# Mutating a minibinder against an Akkermansia BFN domain-containing protein

The binder covers a mixed surface on its target, a BFN domain-containing protein from Akkermansia. Strands and loops offer aromatic and aliphatic side chains, along with backbone groups for hydrogen bonding, while helices and loops supply charged residues.

Target sequence: MPEEKLITVEPYALLYTRAGAGVCLRDPLTGKVGVIFMELPDGMALEQVLKGGRPARPDTSSLLAHLLSAMECRVRLVLINGRKDEVFYARVAVEAVNEVMEKLVELDARPSDALMIAARFGTGIKIIPAVWESMENIFPQLEQLETDSVDSRAPVYVADL

Starting binder sequence: MSKYNKFFKAFDKKYLKIFKEKGVKTLDEVEEILKEQMKGFGNAGHFIKRLKEILFEEYKKQQ

Backbone model:
Amino acid sequence: MPEEKLITVEPYALLYTRAGAGVCLRDPLTGKVGVIFMELPDGMALEQVLKGGRPARPDTSSLLAHLLSAMECRVRLVLINGRKDEVFYARVAVEAVNEVMEKLVELDARPSDALMIAARFGTGIKIIPAVWESMENIFPQLEQLETDSVDSRAPVYVADL
Amino acid sequence: MSKYNKFFKAFDKKYLKIFKEKGVKTLDEVEEILKEQMKGFGNAGHFIKRLKEILFEEYKKQQ
């Protein structure tokens, strides 16, 4: 069988509750929005990176990005490649090229870390089609909510990107 | 963090008021209310397990 084309998605919004966060990813070709849940601090960190923010002192995520840049690595692929229940898995393909060698390394990562790497390096975000199809389209529900609102009628806080 | 804290505070106040109005006595009752509210946001059940504990404890503190 021919290999299936990977789905390209873009970060669309962040959802927040006291119990955790969710990154909304949008397929611009279809308008479908899916959500990946994560711990609250991870969502906040991801939002900061997506909005171009920099911490006052490097956290682990920014140190990693600086290390990759200092080693002249390129981030070739950020892929959401699996799901079990509400736990999603990601991979990051990093290429190191120098005068002596050329090497491609694939790393397992939490979705939050992978997405921050994608944002920092400007790498497109891909999802395996079967994983994307398993995700509920939440655009209808999200469309009804005001962003950046403290209105308690909503079940989640929505941060627009 | 202050913008999220405003929302979380309003959210807690809303649900604690609902629990009081409905005479909530059990964690299962809290869970059912939250399930209805989060219907349609994918499988948010993972967060409901945590959120019910947080809200029920806060509710009991105010009784």

The 63-residue binder meets this surface mainly through helix 1, helix 3 and the loop preceding helix 3. All structures and outcomes here come from computational prediction and assessment of the interface, not from measurement. Each trial mutates the incumbent, the best binder so far.

## Trial 1: methionine in place of Asn43

Asn43, in the binder's loop, rests against target Glu86. Methionine, compared with the incumbent, is predicted to preserve affinity. It reaches target Leu15, Val35 and Phe37, while binder Lys3 loses its salt bridge to target Glu47. The gain and loss may offset each other, and the starting design stays.

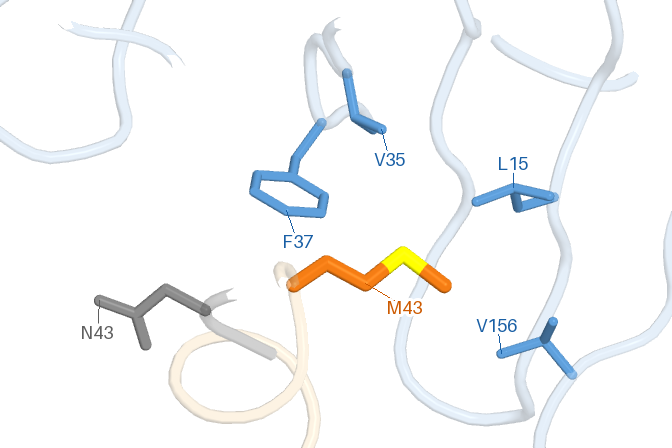
Methionine (orange) in place of Asn43 (gray), with target Leu15, Val35 and Phe37 (blue) and the old binder overlaid on the new pose. In every panel, a dashed line is a polar contact in that particular model; the description keeps to bonds found in a majority of the models.

## Trial 2: isoleucine in place of Phe7, tyrosine in place of Phe47

Phe7 in helix 1 touches target Val150, Asp151, Ala154, Val156 and Tyr157; Phe47 in helix 3 touches target Gly20, Ala21 and Phe37. With both mutations, predicted binding appears unaffected, and the incumbent stays. Ile7 keeps target Val150 and Tyr157, and Tyr47 keeps target Phe37. New packing by binder Phe11 may compensate for the lost contacts.

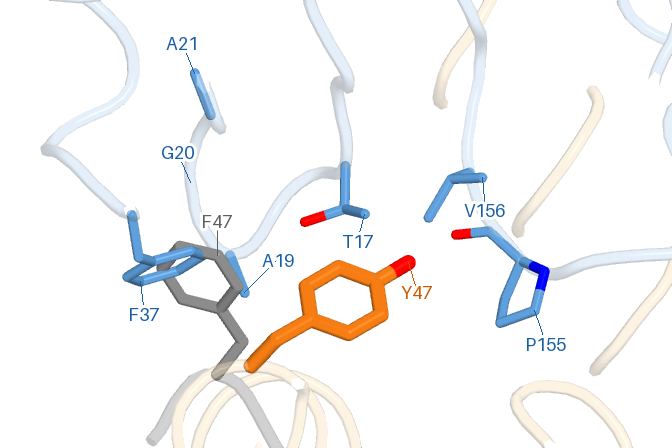
Tyrosine in place of Phe47, with target Gly20, Ala21 and Phe37.

## Trial 3: proline in place of Phe7, methionine in place of Asn43

Binder Phe7 lies along the target's Val150–Tyr157 stretch, and Asn43 meets target Glu86. This variant's predicted hold is far looser than the incumbent's. No reliable bound arrangement emerges, so contacts cannot explain the result. Since Met43 alone is tolerated, suspicion falls on proline, which lacks the amide hydrogen used in helical hydrogen bonding.

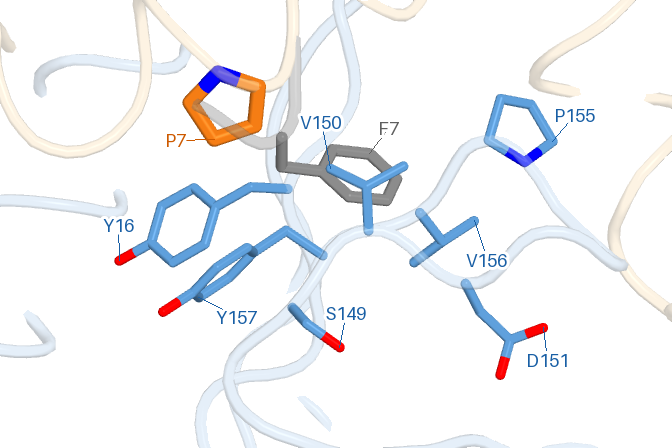
Proline in place of Phe7, with target Val150, Val156 and Tyr157.

## Trial 4: alanine in place of Gln37, proline in place of Ala44

Gln37 in helix 2 grazes target Pro155, and Ala44 in the loop grazes target Phe37. Computed scoring places the pair above the incumbent, and both mutations are carried forward. Each glancing contact becomes steady packing, and binder Tyr15 also reaches target Pro155. Proline may stiffen the loop and alanine may allow a closer approach, but their contributions cannot be separated.

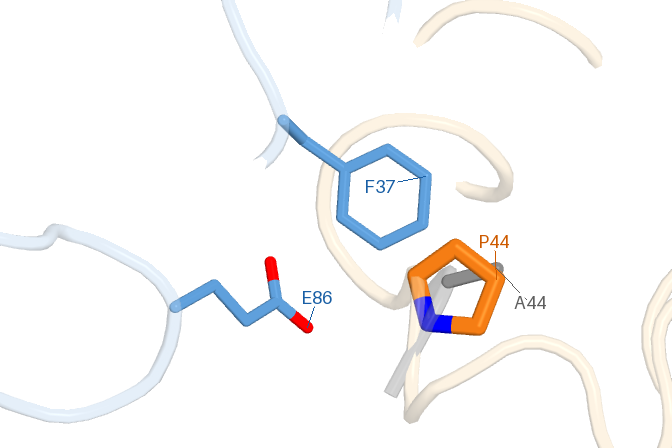
Proline in place of Ala44, with target Phe37 and Glu86.

## Trial 5: asparagine in place of Ser2, lysine in place of Phe11

In helix 1, Ser2 has no lasting target contact and Phe11 rests on target Pro155. The pair is predicted to reduce affinity sharply relative to the incumbent. Asn2 stays unengaged, while Lys11 hydrogen-bonds to the backbone of target Val150, Ser152 and Ala154. Binder Ala37 and Pro44 lose their packing. Placing a charge against this nonpolar patch may cost more than the new bonds repay.

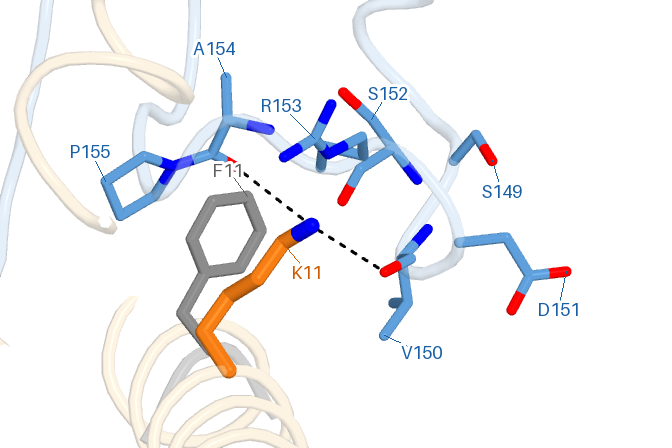
Lysine in place of Phe11, with target Val150, Ser152, Ala154 and Pro155.

## Trial 6: glutamine in place of Lys14

Lys14 in helix 1 hydrogen-bonds to the backbone of target Ser152 and Arg153. With glutamine present, modelled binding appears unchanged, so lysine stays. Gln14 simply leans on target Arg153, suggesting that the lost bonds contribute little net benefit.

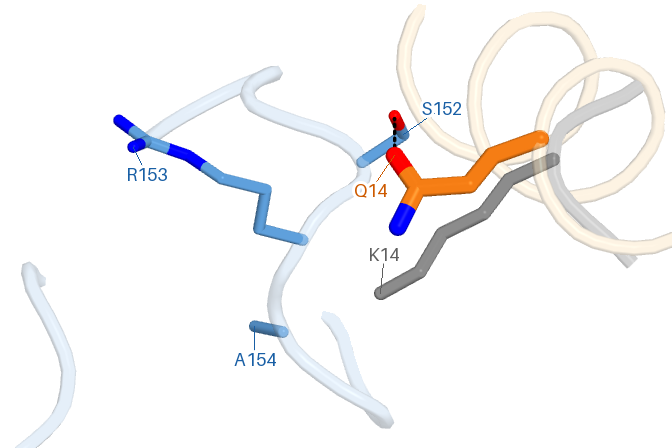
Glutamine in place of Lys14, with target Ser152, Arg153 and Ala154.

## Trial 7: arginine in place of Lys6, tyrosine in place of Arg50

Lys6 in helix 1 brushes target Val150. Arg50 in helix 3 lies against target Ala19, hydrogen-bonds to its backbone and forms a salt bridge with target Glu39. Judged against the incumbent, the variant's predicted hold is much looser. Arg6 remains marginal, while Tyr50 keeps the packing but neither polar interaction, the likelier source of the loss.

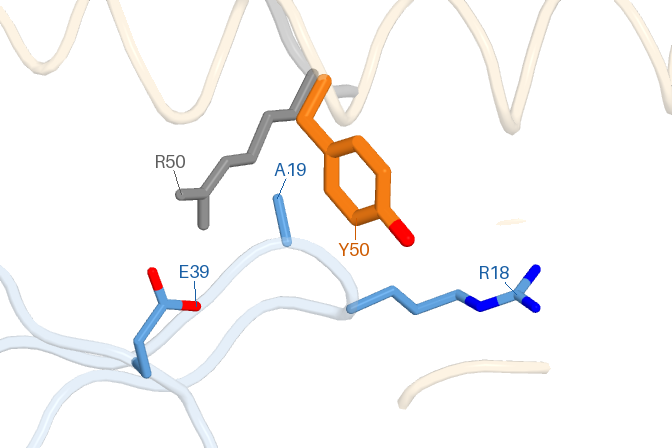
Tyrosine in place of Arg50, with target Ala19 and Glu39.

## Trial 8: valine in place of both Ala37 and Ile54

Ala37 in helix 2 contacts target Pro155, and Ile54 in helix 3 contacts target Arg18. The prediction places this variant below the incumbent. Both valines keep those partners, but binder Tyr15 and Met38 lose target Pro155. Extra bulk at position 37 or reduced bulk at position 54 could be responsible.

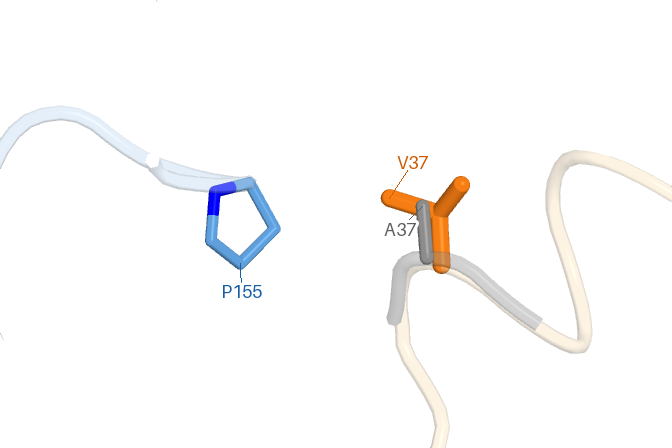
Valine in place of Ala37, with target Pro155.

## Trial 9: asparagine in place of Lys3

Lys3, early in helix 1, lies against target Tyr157 in the incumbent. Asparagine is predicted to reduce affinity greatly. It makes no lasting contact, and binder Phe7 and Phe41 lose target Val150 and Val156, respectively. Lysine's long chain and greater helix propensity may help seat this end of the binder.

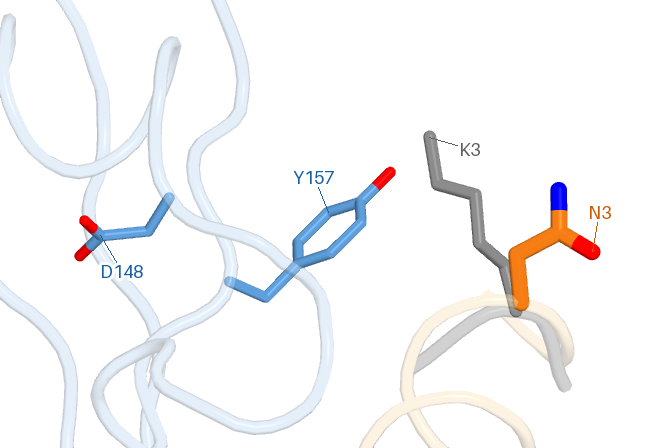
Asparagine in place of Lys3, with target Asp148 and Tyr157.

## Trial 10: serine in place of Phe41, valine in place of Ile54

Phe41 in the loop nestles among target Gln141, Leu145, Ala154 and Val156; Ile54 meets target Arg18. With these mutations, predicted binding appears greatly diminished. Val54 keeps its partner, but Ser41 retains only target Leu145, and helix 2 loses packing. Removing the large ring probably matters most, although valine may contribute.

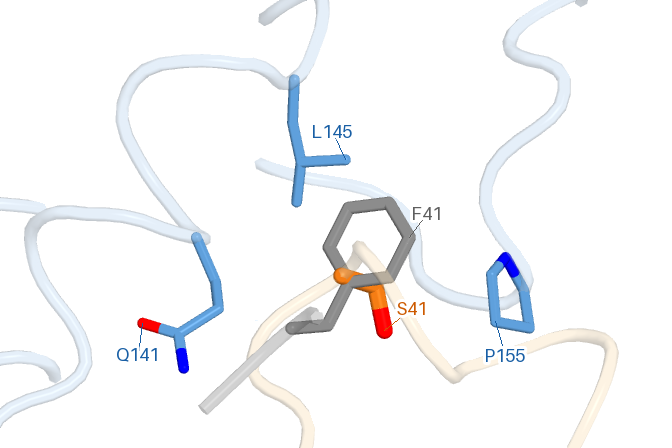
Serine in place of Phe41, with target Gln141, Leu145 and Pro155 and the old binder overlaid on the new pose.

## Trial 11: proline in place of Phe7, arginine in place of Lys39

Binder Phe7 touches target Val150, Val156 and Tyr157, while Lys39 in the loop skims target Gln141. The variant's modelled hold is looser than the incumbent's. Arg39 remains peripheral, and Pro7 keeps only target Tyr157. Lost packing and a disturbed helix are plausible causes, consistent with trial 3.

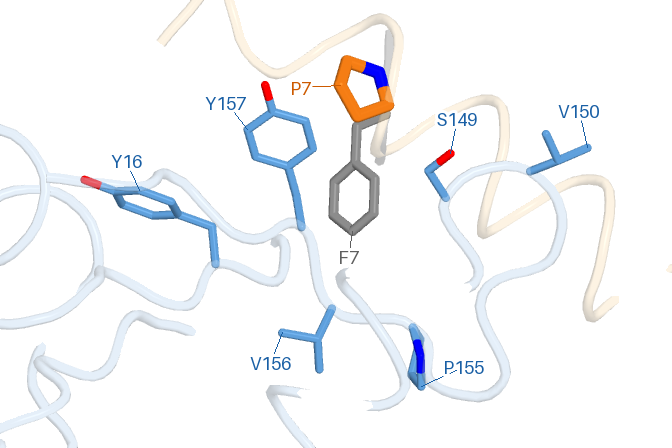
Proline in place of Phe7, with target Val150, Val156 and Tyr157.

## Trial 12: tryptophan in place of Tyr4

Tyr4 in helix 1 fits against target Tyr16, Met44 and Tyr157 and hydrogen-bonds to target Glu47. Computed scoring puts tryptophan far below the incumbent. The binder adopts a different pose, with Trp4 against target Leu15, Leu142, Leu145 and Val158. The larger ring, lacking tyrosine's hydroxyl, probably fits the original site poorly.

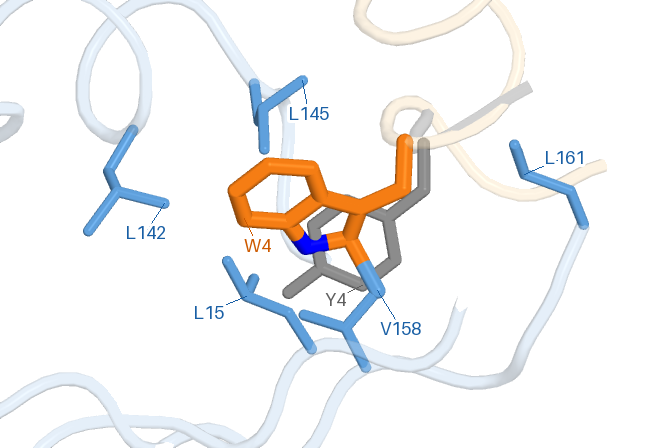
Tryptophan in place of Tyr4, with target Leu15, Leu142, Leu145 and Val158 and the old binder overlaid on the new pose.

## Trial 13: tryptophan in place of Tyr15, methionine in place of Asn43

Tyr15 in helix 1 rests on target Pro155, and Asn43 now only grazes target Glu86 and Glu136. The pair is predicted to enhance affinity and becomes the incumbent. Trp15 has no steady partner, whereas Met43 meets target Thr17 and Phe37, and binder Pro44 gains target Glu86. Methionine plausibly suits this largely nonpolar patch, but it is neutral alone in trial 1, so the gain may depend on Trp15 or the earlier mutations.

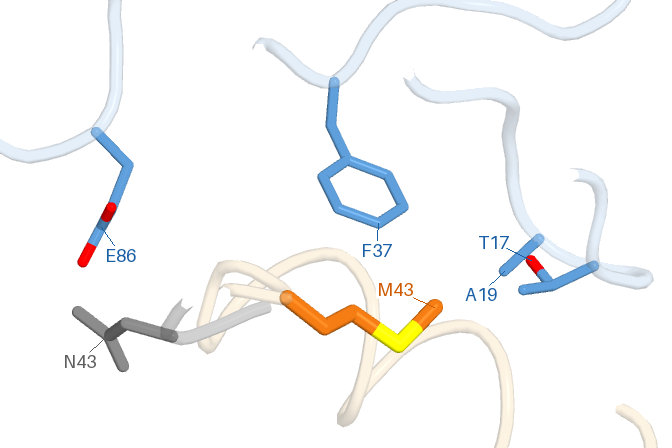
Methionine in place of Asn43, with target Thr17, Phe37 and Glu86.

## Trial 14: arginine in place of Met1, asparagine in place of Gly40

The binder's terminal Met1 touches target Met44, and Gly40 in the loop brushes target Glu136, Ile138 and Gln141. With both mutations, computed binding appears diminished. Arg1 loses contact, while Asn40 gains packing and a backbone hydrogen bond with target Gln141. That gain may not cover the loss of methionine's packing or glycine's backbone freedom.

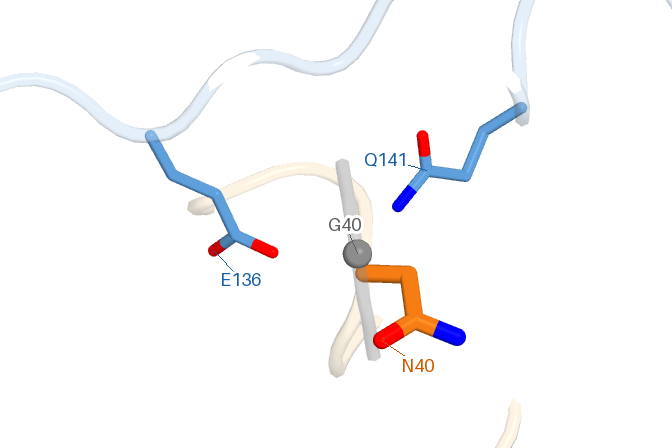
Asparagine in place of Gly40, with target Glu136 and Gln141.

## Trial 15: lysine in place of Phe11, methionine in place of Arg50

Binder Phe11 contacts target Arg18 and Pro155, and Arg50 bonds to target Ala19 and Glu39. Against the incumbent, the variant's predicted hold is far looser. Lys11 trades packing for hydrogen bonds to target Ser152 and Ala154. Met50 touches target Ala19 but loses the hydrogen bond and salt bridge. Either change could be costly, as trials 5 and 7 suggest.

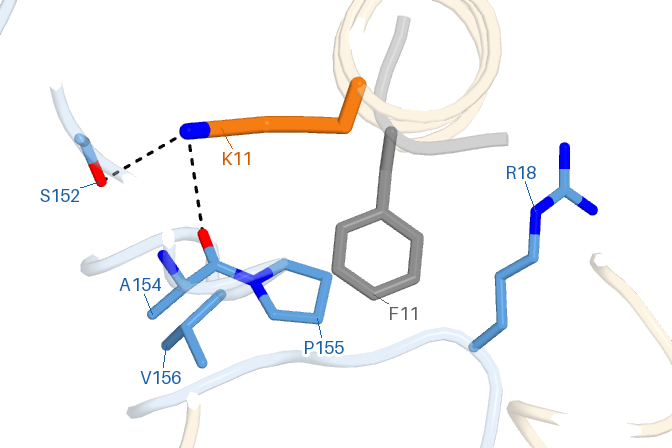
Lysine in place of Phe11, with target Arg18, Ser152, Ala154 and Pro155.

## Trial 16: leucine in place of Phe11, asparagine in place of Met43

Binder Phe11 lies against target Arg18 and Pro155, and Met43 against target Thr17 and Phe37. The prediction places this pair level with the incumbent, which stays. Leu11 contacts target Val150, Pro155 and Val156, and Asn43 returns to target Glu86. Set beside the lysine variants, this suggests that position 11 needs hydrophobicity more than aromaticity.

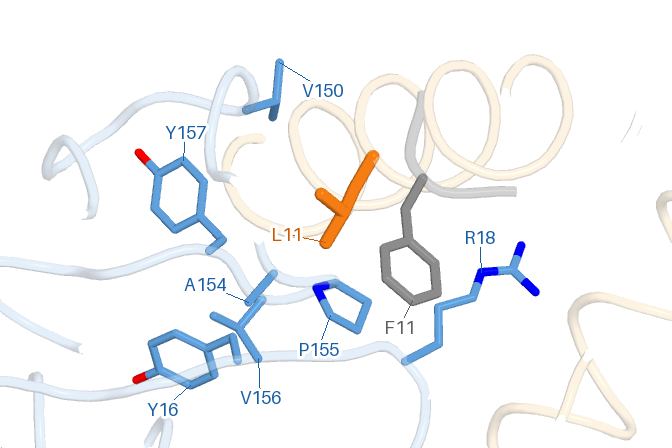
Leucine in place of Phe11, with target Val150, Pro155 and Val156.

## Trial 17: isoleucine in place of both Ala10 and Leu51

Ala10 in helix 1 touches target Ser152, and Leu51 in helix 3 touches target Arg18 and Ala19. Compared with the incumbent, the pair is predicted to reduce affinity. Ile10 loses steady contact, while Ile51 keeps both partners. Isoleucine branches next to the backbone and may fit either helical site less comfortably.

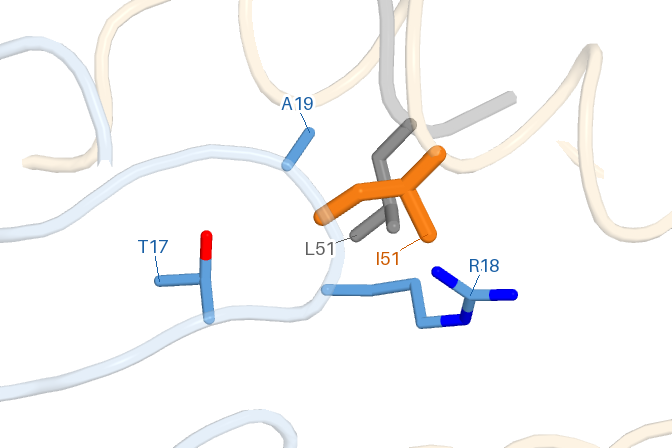
Isoleucine in place of Leu51, with target Thr17, Arg18 and Ala19.

## Trial 18: histidine in place of Phe7, lysine in place of Phe41

Binder Phe7 covers target Val150, Val156 and Tyr157, while Phe41 covers target Gln141, Leu145, Pro155 and Val156. With these replacements, modelled binding appears severely diminished. His7 makes no lasting contact, and Lys41 only skims the surface. Polar side chains probably cannot replace the hydrophobic packing, though neither mutation is tested alone.

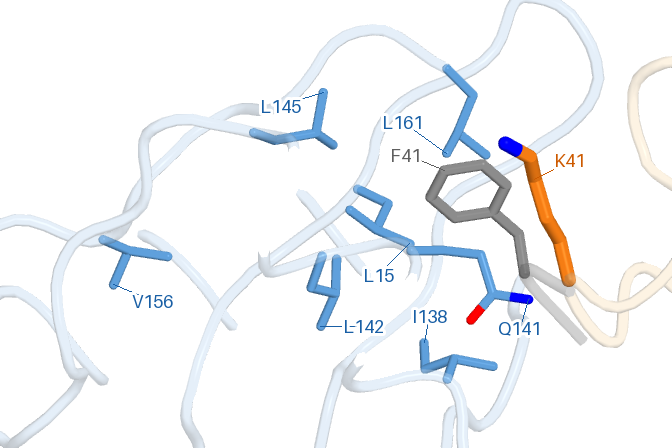
Lysine in place of Phe41, with target Gln141, Leu145 and Val156.

## Trial 19: alanine in place of Leu16

Leu16 in helix 1 has no steady contact with the target. The alanine variant's predicted hold is firmer than the incumbent's, and it is kept. Ala16 is equally unengaged. Binder Phe11 and Leu51 gain target Thr17, while binder Met1 and Phe7 lose contacts. The helices may settle differently, but the contacts do not clearly explain the gain.

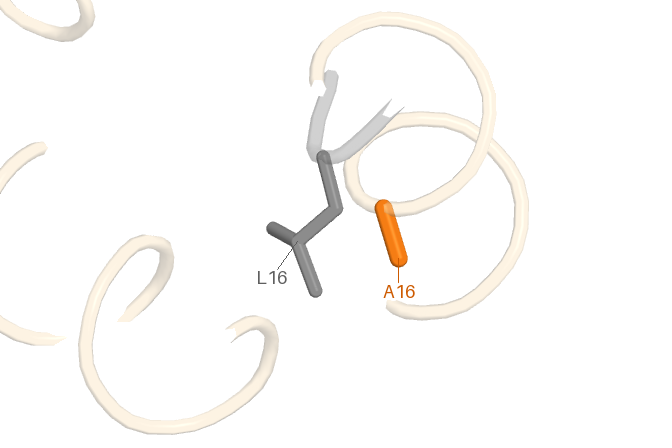
Alanine in place of Leu16, with no target residue near enough to draw.

## The resulting design

The best design comes from trial 19 and is predicted to bind far better than the start. It carries tryptophan in place of Tyr15, alanine in place of both Leu16 and Gln37, methionine in place of Asn43 and proline in place of Ala44.

Final binder sequence: MSKYNKFFKAFDKKWAKIFKEKGVKTLDEVEEILKEAMKGFGMPGHFIKRLKEILFEEYKKQQ

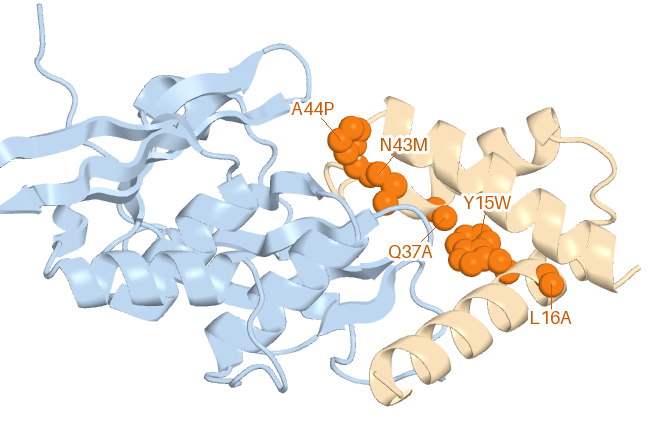
The final complex, with the target pale blue, the binder pale orange and the side chains that differ from the start as orange spheres.

## What this target wants from a binder

On helix 1, the predictions favor Lys3 and Tyr4, which both bond to target Glu47 in the final model, followed by hydrophobic side chains at positions 7 and 11. Phenylalanine serves at both, and isoleucine at 7 and leucine at 11 are tolerated in the pairs tried.

In the loop, they favor a large nonpolar residue at position 41, against target Leu145 and Val156. Binder Met43 and Pro44 cover target Phe37, although each improves the prediction only as part of a pair, with Trp15 and Ala37 respectively. On helix 3, they favor Arg50, which reaches both the backbone of target Ala19 and the charge of target Glu39. Away from the interface, alanine is preferred to leucine at position 16.

The predictions argue against asparagine at 3 and tryptophan at 4. With less certainty, because the mutations come in pairs, they also disfavor proline at 7, polar replacements for the phenylalanines at 7, 11 and 41, and uncharged replacements for Arg50. Where new hydrogen bonds come at the expense of hydrophobic packing, the predictions favor keeping the packing.